# Antibody Fv design against a DUF2493 domain-containing protein

Target, from Pseudomonadota: MTIIVCGGRHFSNYSYLHGFLNCLNIIRPITRIRHGNASGADTYADEWARNLGIPREPCPAHWVRYGKAAGPIRNGDMLSMGDVDLVVAFPGGRGTADMVEQAKAAGVGVILA

Starting Fv, numbered sequentially along each chain: VH: QVQLQQSGPELVKPGASVKISCKASGYTFTDSPMNWVKQRPGQGLEWIGRIILKYDFTNYSEKFKGKATLTADKSSSTAYMHLSSLTSVDSAVYFCARGPSGTVGGYYMEYWGQGTSVTVSS VL: DILLTQSPAILSVSPGERVSLSCRASQSISKFLHWYQQRTNGSPRPLIKYASQLLSGIPSRFSGSGSGTDFTLNINSVESEDIADYFCQQGKGIKLTFGAGTKLELK

Backbone model:
């Protein structure tokens, strides 16, 4: 399945994130991850996928072009770039809450990790 | 109940401007983006642009850049569209349409206003 | 911009017939394709979101299918109240586009 991973920029529990994704991957194989290319959860998810040879799609926000709307626009784009099966949300702030809210509006399942 | 109430019909001369209002009720105005759509008589729908109220961001279809300006008054829960330098091709019905709550772009338009007819007479 | 091509442009039917309306996207839009009905002098009414999900209050004779570039709206047994224009709309990214529409009319 293709998943989106999100979480806080200061999320620091990489062992928990890696363990969670390992367990999820056993239950339902992950074939592609998409993330916002931020620090914290996004970086750890990227590292997890790289270590396993799983394709990764980093999706940075365009701050110069969109200003304070850049993060939310990028989150919407991640849902629409291609088929997404699941959003996995690690603890985070407003950006993570926005990702979860948009995923629910798009009818994409969300796991709060 | 979510309602979008648009201002009444406009009859204007070529070269004039018009400002159409869309008053929203029944939801938190800033939680959903507001879209604007044009429909000429007997023709299809054209997306004009969107205001993302939560982040004060607007984006437009290329065709309508320089023609339409989208604004809003958050205190009155009212979205506005200003159309400038009107010509006969601007004669149309204009709709406001709200996206789903919690979204910023890219989705369907869940609720629609009743439409505002603009007629540009020669 | 993502172009949406709807076919046919006009479809003449009798009540009770099953109809299929096509919408094709110029590039993949995943499931981000939505369908609207517009009756004469009315506002567009959303019928189907995300290719296949019926909106609340829409009769079950309506259904949608497709993903990627090819999408279909079906009306299982057309009723006289279904005589309207039908539009597809893509919702990928922050710019939206509509198809040109299919006019459904009585024979």
């Amino acid at each position: 399945m293709t998943i989106i991973v999100c979480g806080g920029r200061h999320f620091s529990n990489y062992s928990y994130l890696h363990g969670f994704l390992n367990c999820l991957n056993i239950i339902r194989p992950i074939t592609r991850i998409r993330h916002g290319n931020a620090s914290g959860a996004d970086t750890y998810a990227d590292e997890w996928a790289r270590n396993l040879g799983i394709p990764r799609e980093p999706c940075p926000a365009h701050w110069v072009r969109y200003g304070k709307a850049a993060g939310p626009i990028r989150n919407g784009d991640m849902l629409s770039m291609g088929d997404v099966d699941l959003v996995v949300a690690f603890p985070g702030g407003r950006g993570t809450a926005d990702m979860v809210e948009q995923a629910k509006a798009a009818g994409v399942g969300v796991i709060l990790a | 109940q979510v309602q979008l109430q648009q201002s009444g019909p406009e009859l204007v001369k070529p070269g004039a401007s018009v400002k159409i209002s869309c008053k929203a009720s029944g939801y938190t105005f800033t939680d959903s983006p507001m879209n604007w759509v044009k429909q000429r008589p007997g023709q299809g729908l054209e997306w004009i642009g969107r205001i993302i109220l939560k982040y004060d961001f607007t984006n437009y279809s290329e065709k309508f850049k320089g023609k339409a300006t989208l604004t809003a008054d958050k205190s009155s829960s009212t979205a506005y569209m200003h159309l400038s330098s009107l010509t006969s091709v601007d004669s149309a019905v204009y709709f406001c349409a709200r996206g789903p709550s919690g979204t910023v772009g890219g989705y369907y338009m869940e609720y629609w206003g009743q439409g505002t007819s603009v007629t540009v007479s020669s | 911009d993502i172009l949406l091509t709807q076919s046919p442009a006009i479809l003449s039917v009798s009540p009770g017939e099953r109809v299929s309306l096509s919408c094709r996207a110029s590039q993949s839009i995943s499931k981000f394709l939505h369908w609207y009905q517009q009756r004469t002098n009315g506002s567009p009414r959303p019928l189907i979101k995300y290719a296949s999900q019926l909106l609340s209050g829409i009769p079950s004779r309506f259904s949608g299918s497709g993903s990627g570039t090819d999408f279909t709206l079906n009306i299982n047994s057309v009723e006289s109240e279904d005589i309207a224009d039908y539009f597809c709309q893509q919702g990928k990214g922050i710019k939206l586009t509509f198809g040109a529409g299919t006019k459904l009319e009585l024979k």

All structures here are computed, so every effect on binding is a prediction rather than a measurement.

## Aromatic rings near target A106

Q: Up, down or flat: predicted binding after heavy Y107F, light Y50F and light L55E?

A: Up, and this candidate becomes the working design. Losing the hydroxyls removes hydrogen bonds from heavy Y107 to target Q102 and from light Y50 to the backbone of target A105. Heavy F107 rests against target A105 and A106, light F50 keeps target A106, and heavy V104 gains target I73. Neither leucine nor glutamate at light 55 makes a lasting contact. Nonpolar rings may suit this alanine patch, but no single substitution can take the credit.

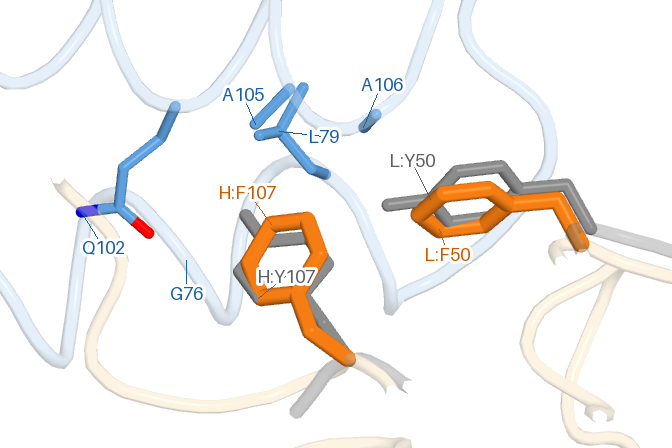
Heavy Y107F and light Y50F, with old side chains gray, new ones orange, and target residues, including Q102, A105 and A106, blue. The close-ups each come from a single predicted structure, whose polar contacts are dashed; a bond that most other predictions lack is treated as absent in the text.

## The light-chain loops and neighboring heavy-chain contacts

Q: Does light K92T weaken the predicted hold on the target?

A: Yes, the hold is reduced, so lysine stays. In CDR-L3, light K92 lies against target S80 and M81, whereas threonine reaches only S80. Light I94 also loses target Y66. The length of lysine may be what matters here.

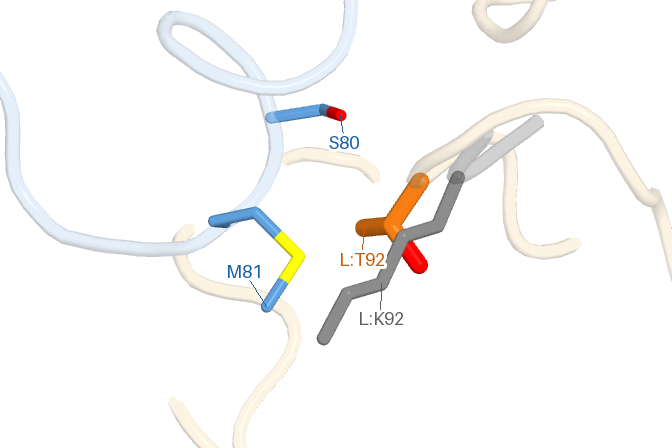
Light K92T beside target S80 and M81.

Q: Does predicted binding rise after light F50Y and I94S?

A: No, it falls sharply, and neither is kept. In the working design, light F50 touches target A106, and light I94 meets target Y66 and I73. The candidate has no reliable modeled placement, so its contacts are unknown. Small, polar serine plausibly gives up hydrophobic contact, although its effect is not isolated.

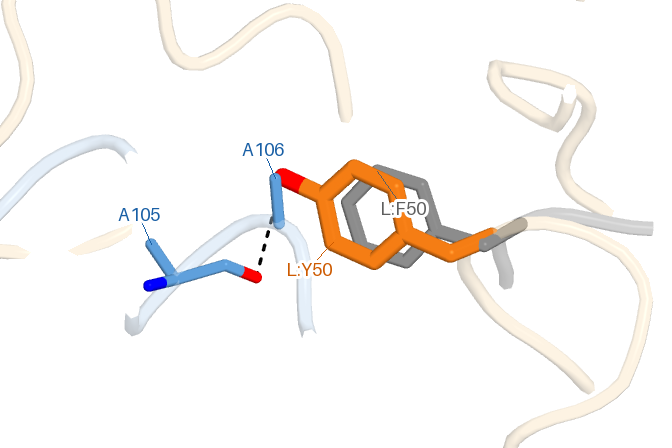
Light F50Y beside target A105 and A106.

Q: With heavy F57W and light K92S, is predicted binding up, down or flat?

A: Down, and the working design stands. Tryptophan at heavy 57, in CDR-H2, covers target Y66, A69 and I73 just as phenylalanine does. Light S92 only grazes target S80 and loses target M81. This echoes the threonine result, though the larger ring may also contribute.

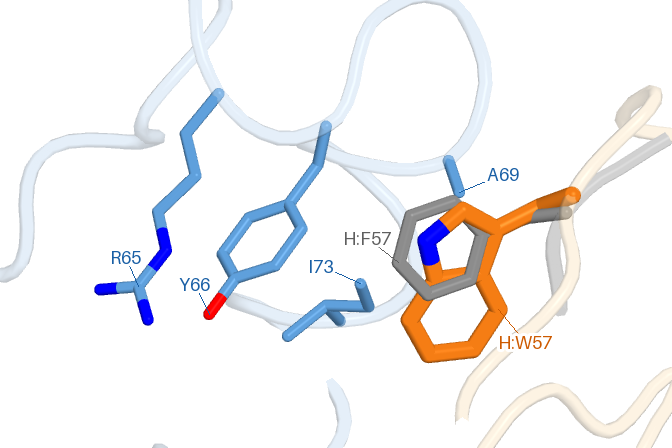
Heavy F57W among target R65, Y66, A69 and I73.

Q: Is light K31N expected to loosen the antibody's hold?

A: No, the hold is about the same, and lysine is retained. Asparagine at this CDR-L1 position gives up a hydrogen bond to the backbone of target A106 and finds no stable replacement. Light S30 also loses its hydrogen bond to target D83. Both bonds appear dispensable in this setting.

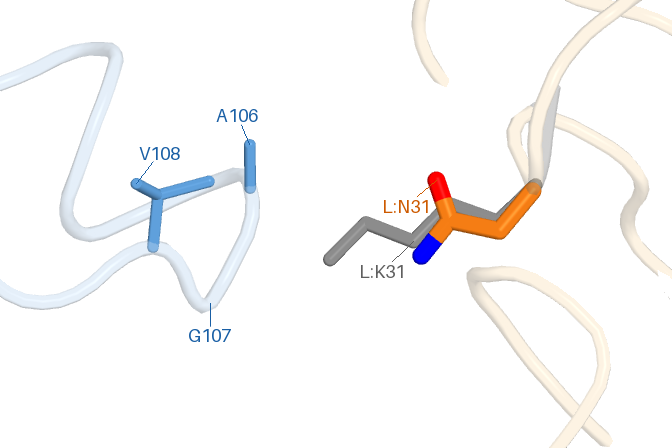
Light K31N near target A106, G107 and V108.

Q: Does computed binding rise when light F50Y is paired with light I94F?

A: No, it falls steeply, and both are dropped. No dependable pose shows what becomes of the contacts with target A106, Y66 and I73. A ring may fit poorly where the branched isoleucine sits. Both light I94 candidates also carry light F50Y, however, so the blame cannot be divided.

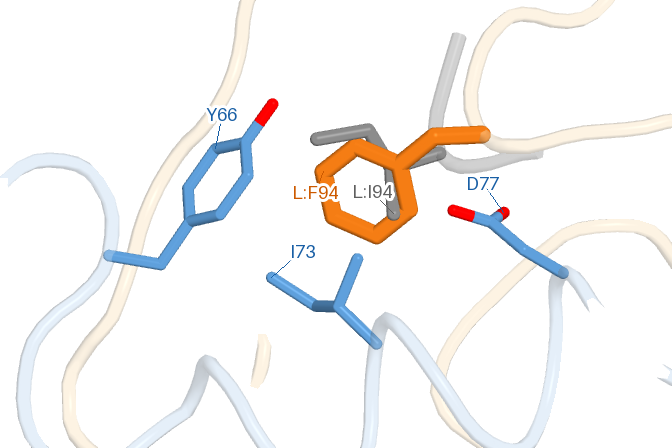
Light I94F beside target Y66, I73 and D77.

## Around target S80 and M81

Q: Up, down or flat: modeled binding after heavy V104F and light F32L?

A: Far down, so neither carries forward. Heavy V104, in CDR-H3, sits against target P72 and I73, while light F32, in CDR-L1, covers target L79 and S80. The candidate cannot be placed with confidence. Crowding by the new heavy-chain ring and loss of the light-chain ring are both possible causes.

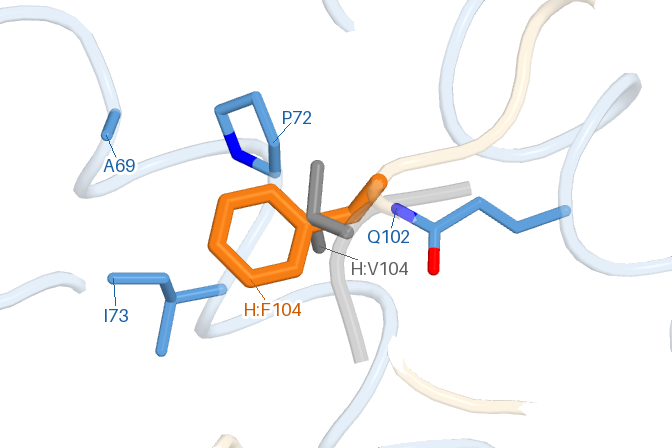
Heavy V104F near target A69, P72, I73 and Q102.

Q: Does light K92P reduce the predicted grip on the target?

A: Yes, greatly, and lysine stays. Proline keeps target S80 but loses target M81. Elsewhere, light I94 loses target Y66 and light S30 settles against target D83. Proline also restricts the backbone and lacks an amide hydrogen, which may explain why it fares worse than threonine.

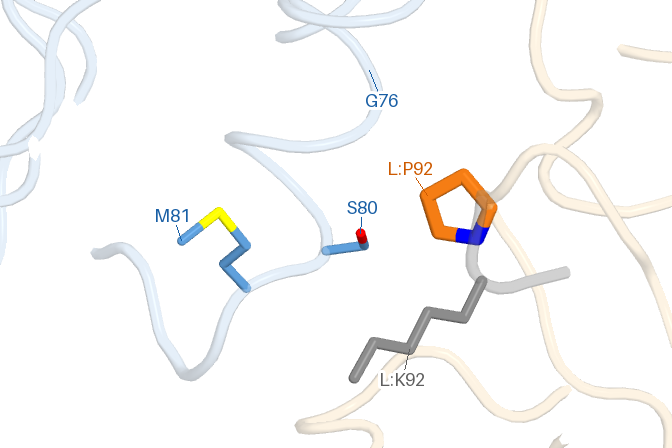
Light K92P beside target G76, S80 and M81.

Q: Does predicted binding rise after light F32G?

A: Yes, it rises, and glycine enters the working design. The ring's contacts with target L79 and S80 give way to a hydrogen bond between the backbones of light G32 and target M81. Heavy V104 gains packing and a backbone hydrogen bond with target Q102, and heavy F107 reaches target G76. Meanwhile heavy Y55, light F50 and light K92 lose target K68, A106 and S80, respectively. Removing the side chain probably lets the loop approach closely enough for the backbones to pair.

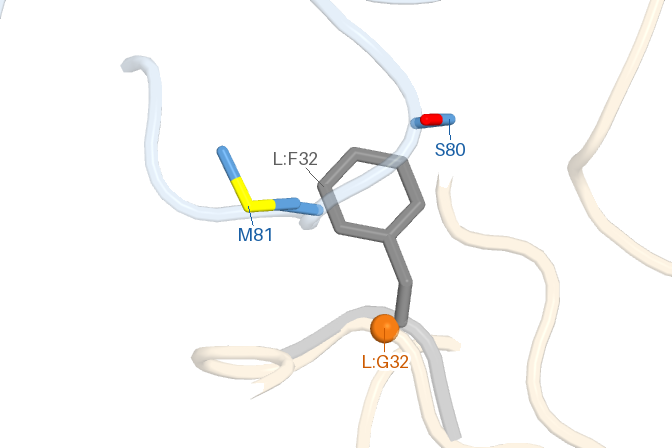
Light F32G beside target S80 and M81, with the old binder laid onto the new pose.

## CDR-H2 and positions behind the interface

Q: Is predicted binding up, down or flat with heavy K54W?

A: Down, so it is set aside. Heavy K54 forms a salt bridge with target E101. Tryptophan instead hydrogen-bonds to the backbone of target P60 and leans on target H62, with the antibody in a different pose. These contacts apparently do not make up for the lost charge pair.

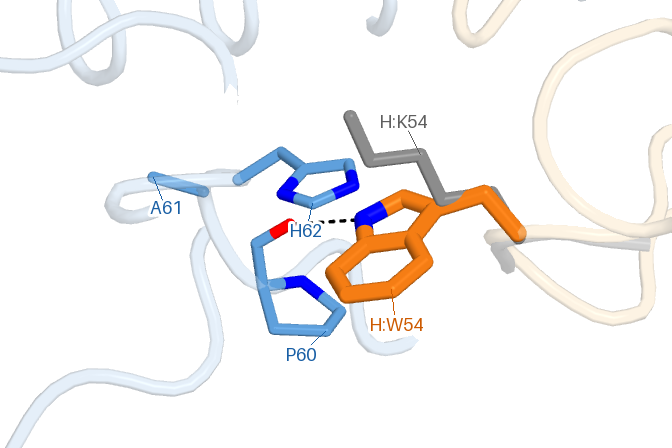
Heavy K54W near target P60, A61 and H62, with the old binder laid onto the new pose.

Q: Do heavy E110D and light L33I weaken the modeled hold?

A: No, the hold becomes firmer, and both join the working design. Neither position, in CDR-H3 and CDR-L1 respectively, touches the target consistently before or after. The light G93 backbone gains a hydrogen bond to target D77. Backbone bonds from heavy V104 to target Q102 and from light G91 to target S80 disappear, as does the contact of light I94 with target Y66. The contacts do not clearly explain the gain, which may reflect altered loop shape.

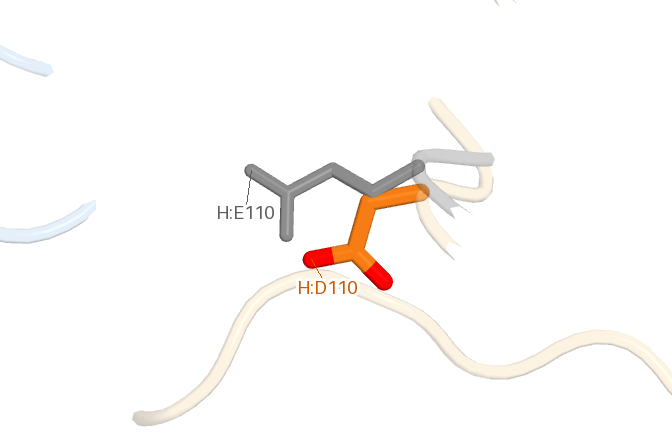
Heavy E110D, with no target residue close enough to be drawn.

## CDR-L1 and the heavy-chain loops

Q: Does expected binding rise after heavy T103N, light K31D and light G32W?

A: No, it falls a long way, and all three are discarded. In the working design, heavy T103 just brushes target Q102 and A105, while light K31 and G32 both bond backbone to backbone with target M81. No trustworthy pose emerges for the candidate. Tryptophan may obstruct that close approach and aspartate may repel target D83, but neither is tested alone.

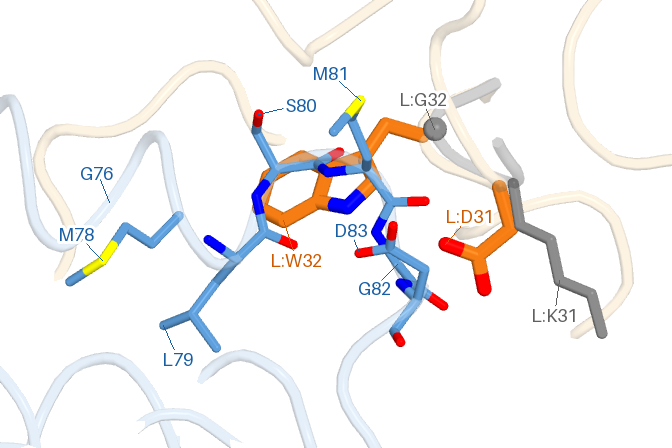
Light G32W and K31D near target S80, M81 and D83, with the candidate laid onto the earlier design's pose.

Q: Up, down or flat: predicted binding after heavy Y55E, D56N and G102A?

A: Down, and none is adopted. Heavy E55 keeps the tyrosine's contacts with target A69 and P72 and adds a salt bridge to target R94. Heavy position 56 has no regular partner either way. Heavy A102 presses on target E101, where glycine only skims target E101, Q102 and A105. Heavy K54 gains a salt bridge to target D98, heavy V104 regains its bond to target Q102, and light F50 meets target S80, but heavy F107 loses target A106. The added polar contacts may not repay the cost of shedding water and losing aromatic packing.

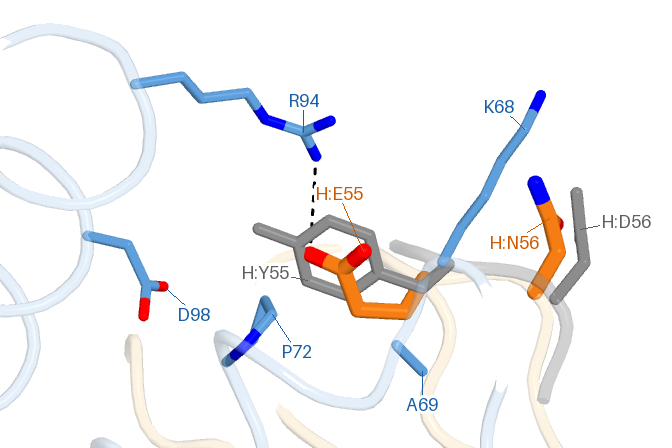
Heavy Y55E and D56N near target K68, A69, P72, R94 and D98.

Q: Does light G32S reduce how well the antibody is predicted to hold on?

A: Yes, the hold is reduced, and glycine remains. Serine keeps the backbone bond with target M81, packs against that residue and hydrogen-bonds to the backbone of target S80. Light F50 and the backbones of light G91 and G93 also engage target S80, but light G93 loses its bond to target D77. Even a small side chain seems to shift the loops unfavorably, despite the added contacts.

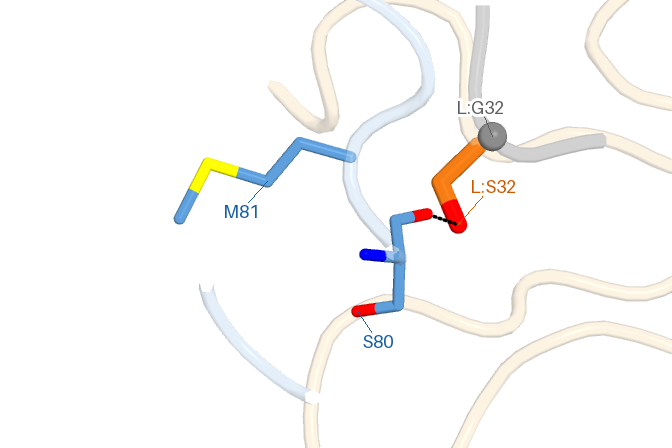
Light G32S beside target S80 and M81.

## The whole interface

The best design carries heavy Y107F and E110D with light F32G, L33I, Y50F and L55E. It is predicted to bind far better than the starting Fv, and its interface is modeled with confidence.

Final sequence: VH: QVQLQQSGPELVKPGASVKISCKASGYTFTDSPMNWVKQRPGQGLEWIGRIILKYDFTNYSEKFKGKATLTADKSSSTAYMHLSSLTSVDSAVYFCARGPSGTVGGFYMDYWGQGTSVTVSS VL: DILLTQSPAILSVSPGERVSLSCRASQSISKGIHWYQQRTNGSPRPLIKFASQLESGIPSRFSGSGSGTDFTLNINSVESEDIADYFCQQGKGIKLTFGAGTKLELK

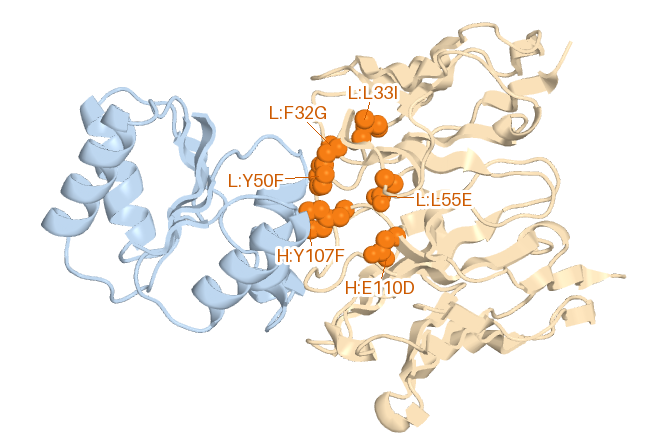
The final complex, with the target pale blue, the binder pale orange and side chains that differ from the start as orange spheres.

The predictions favor hydrophobic and aromatic side chains over the target's helices. Heavy I52, Y55, F57 and V104, with light I94, cover target Y66, A69, P72 and I73, while heavy F107 lies against target G76, L79 and A106. Lysine is favored at heavy 54, to pair with target E101, and at light 92, to reach target M81.

At the target's M81 to D83 loop, they favor close backbone contact, with glycine at light 32. Light K31 and G32 bond to the target M81 backbone. Nearby, light S30 bonds to target D83, light F50 rests on target G82, and light G93 bonds to target D77.

The predictions argue against adding a side chain at light 32, shortening light 92 or placing proline there, and trading the charge at heavy 54 for a bulky ring. Changes at light 94 and heavy 55, 57 and 104 also call for caution, although that evidence comes only from combined substitutions.